An asparagine in a loop of a bacterial SRPBCC family protein offered this nanobody two kinds of contact: a surface to rest against and a backbone to hydrogen-bond with. Nearby lay a second loop and a helix rich in alanine. Every structure and binding outcome described here came from computer prediction, and none was measured in an experiment.

Target sequence: MATIIRQTTIDVTPAEAWAALEDFGAVHRRLAAGFVATCTLDAPEVRAITFVNGAAARERLVGVDHDARRLAYSVIESGLGFSHHNAAAQVVEQGERTVFVWTTDLLPDDLADAVAGLMDAGLAAIKATLEHQQPAQ

Starting nanobody: QVQLVESGGGLVQAGGSLRLSCAASGSTSGFQIVGWYRQAPGKQRELVATIMGKSITNYADSVKGRFTISRDNAKNTVYLQMNSLKPEDTAVYYCRHQIFRDGNIYIYWGQGTQVTVSS

Predicted structure:
Amino acid sequence: MATIIRQTTIDVTPAEAWAALEDFGAVHRRLAAGFVATCTLDAPEVRAITFVNGAAARERLVGVDHDARRLAYSVIESGLGFSHHNAAAQVVEQGERTVFVWTTDLLPDDLADAVAGLMDAGLAAIKATLEHQQPAQ
Amino acid sequence: QVQLVESGGGLVQAGGSLRLSCAASGSTSGFQIVGWYRQAPGKQRELVATIMGKSITNYADSVKGRFTISRDNAKNTVYLQMNSLKPEDTAVYYCRHQIFRDGNIYIYWGQGTQVTVSS
């Protein structure tokens, strides 16, 4: 069984980070531009996404807690072969800093290294998107 | 500022092999997504292969099993090993670096290298 936790500081307010995170269908524009290439809603709770590396996934919204600034979702289709997947992203305050915390629980265990790498890339994109996305002109 | 120089293109017989190189110079620190793209005359530019971070790779279906993307961080160079080449692989091949640094996203393209596969 594998659990992966990654986090980064983000130089925006918790409210600004949460506003982007909770907009489930806008992940490719508001949260992780440059990592998620496209996003469409197949249903209010299911987003179909493509990543900039060409891979695709479908993700189901599992829960939203506005007080905790926490959104939980599960990958229900992908090329990776999960038998179990649940993830949560949470915006927390640590002192005067905003911290974006991302947790994934998955099976089988041998996918853990690949998923950790994807989460590291995603966090870099989330930080860039929320703080300032400045594509090369 | 980043400069990308592709090399290794040329003319090759069907079934042959080529290795493309994309050497990066300048400010390359940060998390990187590096890809090879190709464009045949009259066609849209298409993704061929990507490497994200150290080792996360993805390939277009048309090249899986024949092409391998890799990187040498010491030389700041990304490679595309192309085996079992087909006439359909004829195109200009471009490398693209996407760099995440200091809260910004930077995108750089090379000028391209011609690959021609004769039957």

Residues are numbered sequentially along each chain, not by an antibody scheme. The asparagine was target N53, met at the start by T50, M52 and N58 of the binder's CDR2. Binder F31 in CDR1, M52 and I56 in CDR2, and F100 and I105 in CDR3 lined the target helix from G117 to A128, while binder Q98 hydrogen-bonded to the backbone of target G34. Each variant was made from the best design so far, called the working design.

## Variant 1: M52L and I107P

Binder M52 touched target F35, N53, L118 and A121, whereas I107 in CDR3 only grazed target A136. With leucine and proline in their places, the variant was inferior to the starting design by the score and was dropped. No reliable pose emerged. Branched leucine may have fitted less well than flexible methionine, or proline may have distorted CDR3.

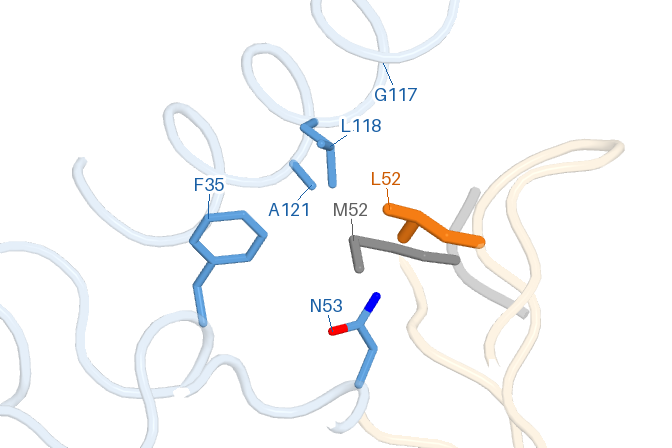
M52L laid onto the earlier design's pose, with the old side chain in gray, the new one in orange, and target F35, N53, G117, L118 and A121 in blue. Here and below, any dashes link polar atoms that lie close in one sampled model; some don't hold up in repeat predictions, and the text doesn't count them.

## Variant 2: I56L and N58F

Both mutations fell in CDR2, where I56 rested on target G117 and L118 and N58 hydrogen-bonded to the backbone of target N53. The score was essentially unchanged, so the starting design stayed. L56 touched target A114 and L118, and F58 lay on the strand residues G54 and A55. New packing may have offset the lost hydrogen bond.

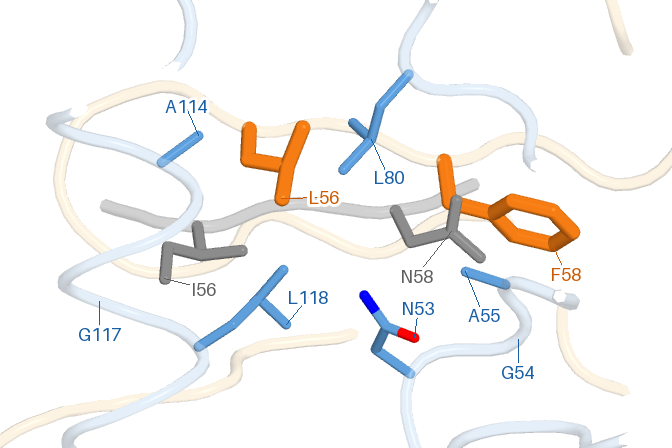
I56L and N58F beside target N53, G54, A55, A114, G117 and L118.

## Variant 3: F31V and N58F

Here N58F, again replacing the asparagine bonded to target N53, was paired with a smaller residue at binder F31, which leaned on target A121. This variant was superior by the score and became the working design.

V31 still reached A121, and F58 covered target N53, G54 and A55. The neighbours shifted too: binder I33 gained N53, F100 gained A121, M52 traded F35 and N53 for G117, and I56 lost G117. Glycine leaves its backbone accessible, which plausibly suited a flat ring, but the gain belonged to the pair of mutations.

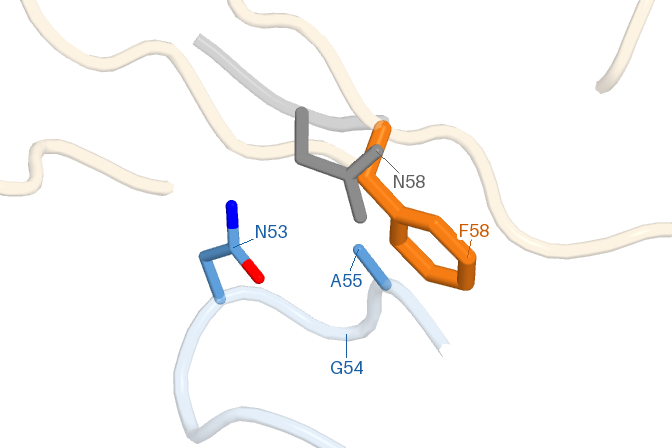
N58F with target N53, G54 and A55.

## Variant 4: F58Q

Glutamine replaced the binder ring that lay across target N53, G54 and A55. By the score, the result was inferior, and F58 stayed. Q58 touched the same three residues, so the contacts alone did not explain the drop. A polar amide probably made a poorer cover than the broader, nonpolar ring.

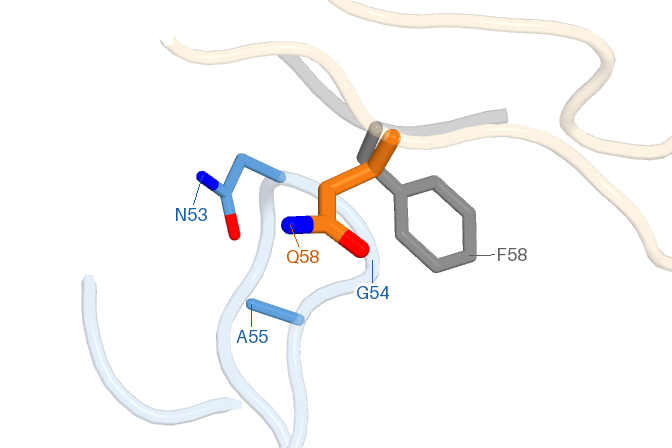
F58Q next to target N53, G54 and A55.

## Variant 5: T50L and F58I

Binder T50 sat against target N53 and hydrogen-bonded to its backbone, while F58 spanned N53 to A55. Making both aliphatic gave a far inferior variant by the score, and it was discarded. It could not be placed on the target with confidence. Leucine lacks threonine's hydroxyl and isoleucine lacks a flat face, and either loss could have mattered.

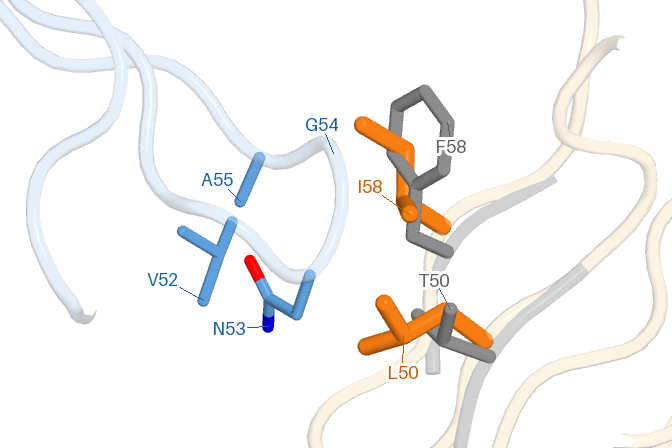
T50L and F58I laid onto the earlier design's pose, near target V52, N53, G54 and A55.

## Variant 6: F58L and N104H

Leucine took over from binder F58 on the target's N53 to A55 stretch, and histidine replaced N104, a CDR3 residue that only brushed target A128. The pair proved far inferior by the score, and neither was kept. No dependable pose was found. The ring had the larger role at the interface, making its loss the likelier cause.

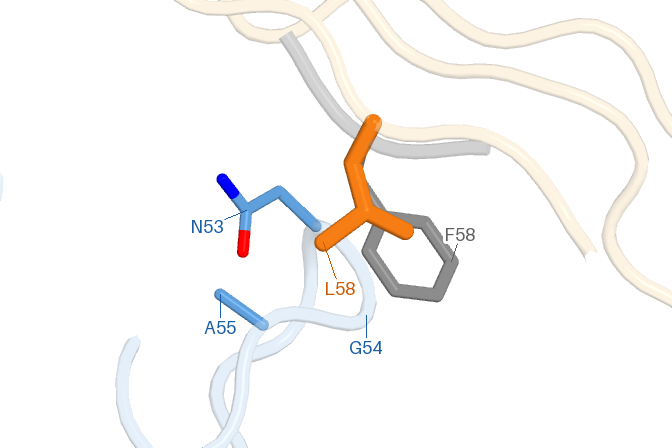
F58L alongside target N53, G54 and A55.

## Variant 7: Q98L and F100M

In CDR3, Q98 hydrogen-bonded to the backbone of target G34, and F100 lay over target A121, A124 and A125. Mutating both left the variant far inferior by the score, so the original residues remained. Its placement was uncertain. Leucine's side chain cannot make that hydrogen bond, and methionine may have covered the alanines less well, but the effects were not separated.

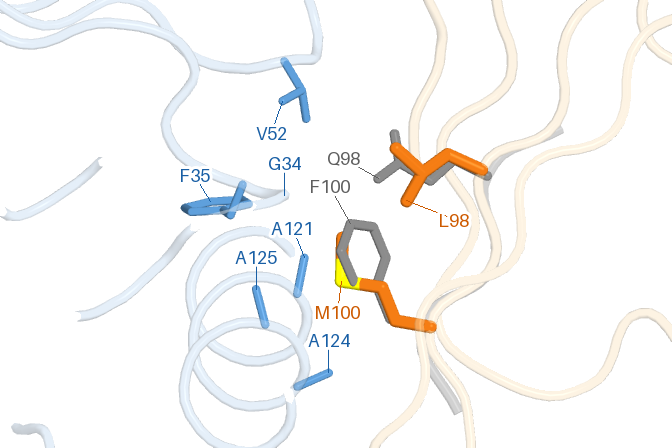
Q98L and F100M with target G34, F35, V52, A121, A124 and A125.

## Variant 8: I33H and T50L

These mutations changed two binder contacts with target N53: the packing of I33 in CDR1, and the packing and hydrogen bond of T50. The variant was far inferior by the score and was set aside, with no trustworthy pose to inspect. Both variants carrying T50L had now fared badly, hinting that the threonine mattered, although the more polar histidine could also have been responsible.

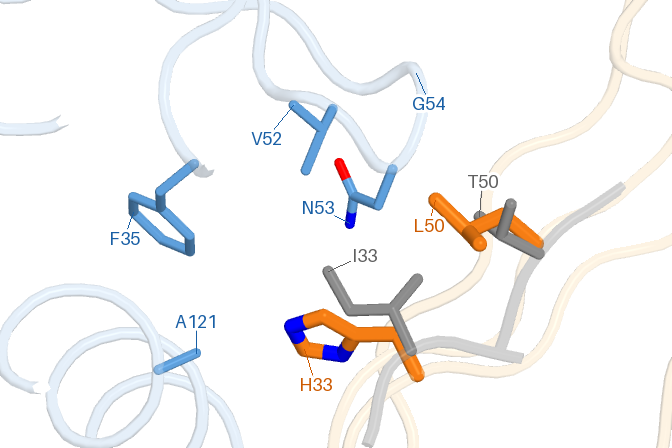
I33H and T50L laid onto the earlier design's pose, near target F35, V52, N53, G54 and A121.

## Variant 9: V31I and F58L

Binder V31, which touched target A121, grew by one carbon, and F58, on target N53 to A55, became leucine. By the score this combination was far inferior, and the working design stood. The prediction settled on no clear pose. Suspicion fell on F58L, the mutation shared with variant 6.

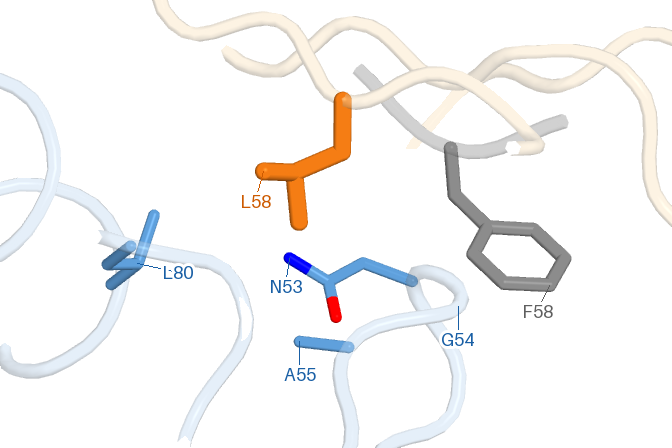
F58L near target N53, G54, A55 and L80.

## Variant 10: F58L

This time the binder ring over target N53, G54 and A55 was changed to leucine with no other mutation. The variant was far inferior by the score, lacked a reliable pose and was rejected.

F58L alone was therefore enough to account for variants 6 and 9. Since polar glutamine had cost less, hydrophobicity seemed to matter less than shape. A ring or a planar amide can lie along a backbone in a way that a branched side chain may not.

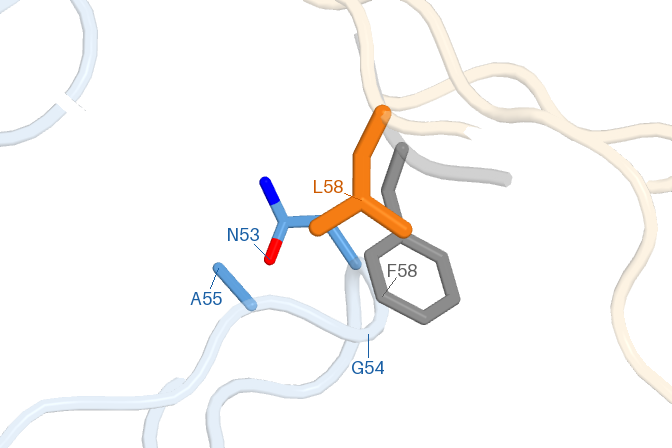
F58L with target N53, G54 and A55.

## Variant 11: I56G and F58N

Glycine removed the side chain of binder I56, by now resting on target A114, and F58 on the N53 to A55 stretch reverted to asparagine. The outcome was inferior by the score, and neither mutation was carried forward.

G56 made no consistent contact, while N58 regained its hydrogen bond to the N53 backbone and touched A55. Binder M52 picked up target A121, but binder I33, F100 and I105 lost target N53, A121 and G34, respectively. The restored bond apparently did not repay the lost packing.

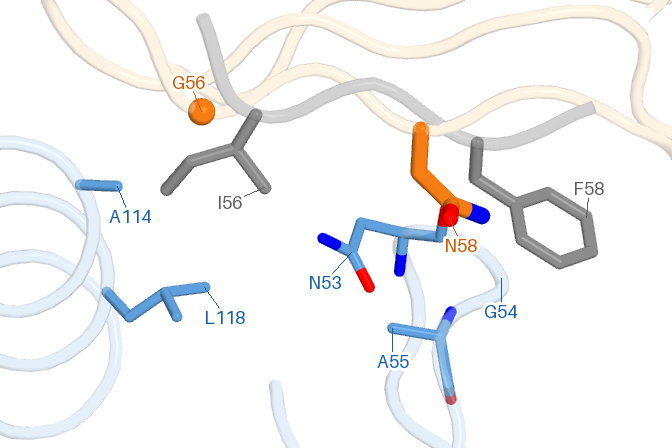
I56G and F58N beside target N53, G54, A55, A114 and L118.

## Variant 12: I33F

Binder I33, whose only target partner was N53, became phenylalanine. This single mutation was superior by the score and entered the working design.

F33 reached target F35, V52, N53 and L118, linking both loops to the helix. Binder V31 also gained target G117, I56 gained L80, and M52 moved from G117 to A114. The larger ring probably filled a mostly hydrophobic space that isoleucine had left open.

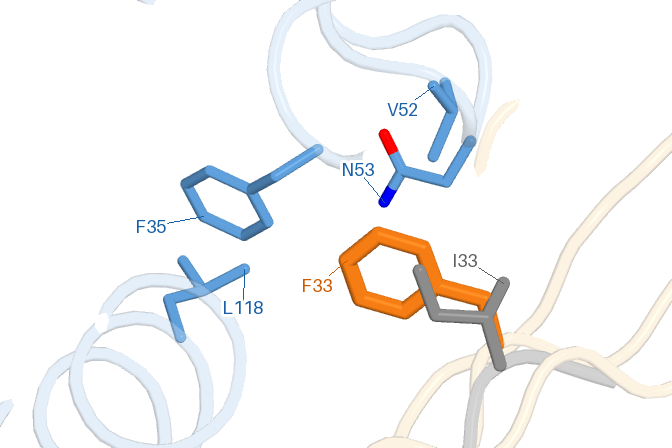
I33F among target F35, V52, N53 and L118.

## Variant 13: G103Y

Tyrosine replaced G103, a CDR3 residue in only glancing contact with target A124, K127, A128 and Q133. The variant came out inferior by the score, and glycine stayed. Y103 did settle against target T8, A124 and K127, so the added contacts did not explain the result. The binder loop may have needed a backbone shape that glycine adopts more easily.

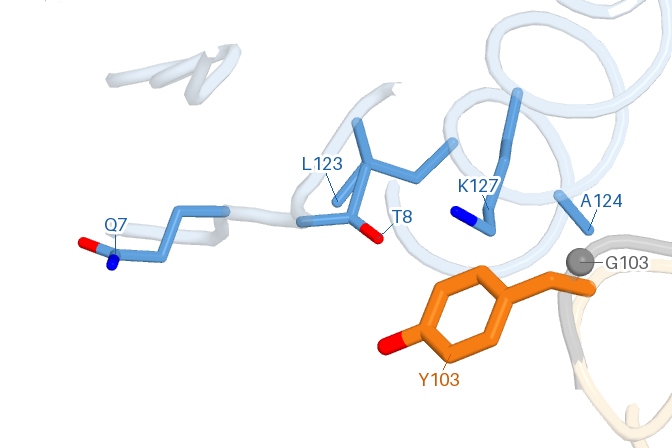
G103Y with target Q7, T8, L123, A124 and K127.

## Variant 14: I56L and R101F

Binder I56 lay against target L80 and A114, while R101 in CDR3 scarcely reached target A124. With leucine and phenylalanine there, the variant was superior by the score, and both mutations were kept.

L56 shifted onto target L118 and binder M52 regained target G117, while F101 still only skimmed A124. Better seating on the helix may have helped, as may the removal of a charge. Neither mutation was tested alone, and I56L had earlier been part of a neutral pair.

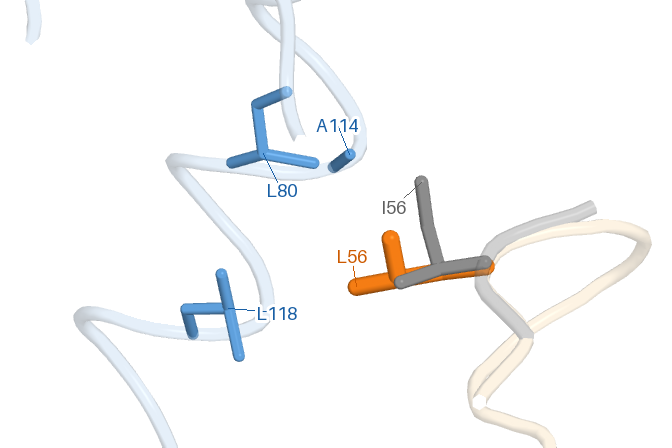
I56L near target L80, A114 and L118.

## Variant 15: N104S

Serine shortened binder N104, which made only faint contact with target A124 and A128. The variant was about level with the working design by the score and was not adopted. S104 formed a hydrogen bond to target Q133. At the edge of an interface, such a bond probably did little more than replace one with water.

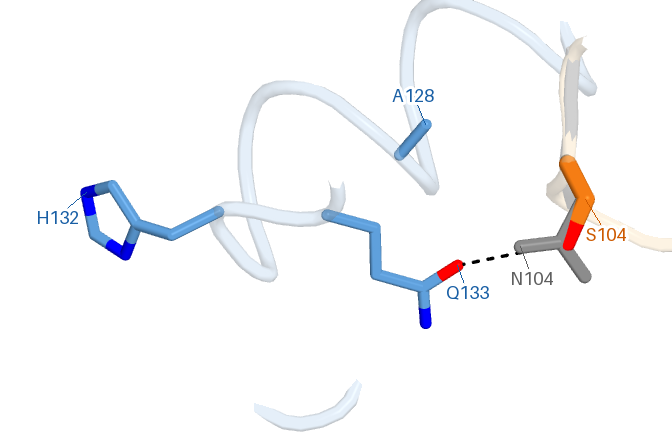
N104S beside target A128, H132 and Q133.

## The final design

Variant 14 was the best overall, carrying F31V, I33F, I56L, N58F and R101F. It was far superior to the starting nanobody by the score, and its interface was predicted with confidence.

Final sequence: QVQLVESGGGLVQAGGSLRLSCAASGSTSGVQFVGWYRQAPGKQRELVATIMGKSLTFYADSVKGRFTISRDNAKNTVYLQMNSLKPEDTAVYYCRHQIFFDGNIYIYWGQGTQVTVSS

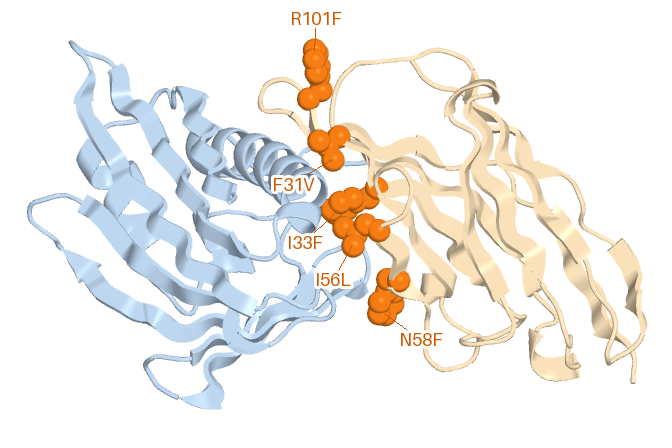
The whole final complex, with the target in pale blue, the binder in pale orange and the side chains that differ from the start as orange spheres.

## What the predictions favored

On this target, the predictions favored two aromatic rings in the binder: F33 between target F35, V52, N53 and L118, and F58 over target G54 and A55. Single mutations supported both. Nonpolar binder side chains, namely V31, M52, L56, F100 and I105, covered the target helix. Binder T50 and Q98 supplied polar groups for the backbones of target N53 and G34, though each was only ever mutated alongside another residue.

The clearest change to avoid was leucine at binder position 58, with smaller penalties for glutamine there and tyrosine at 103. Pairs that put leucine in place of T50 or Q98 also fared badly. Extra contacts at the rim brought no predicted benefit. The favored binder kept its hydrogen bonds to the two target loops and surrounded them with flat rings and nonpolar packing.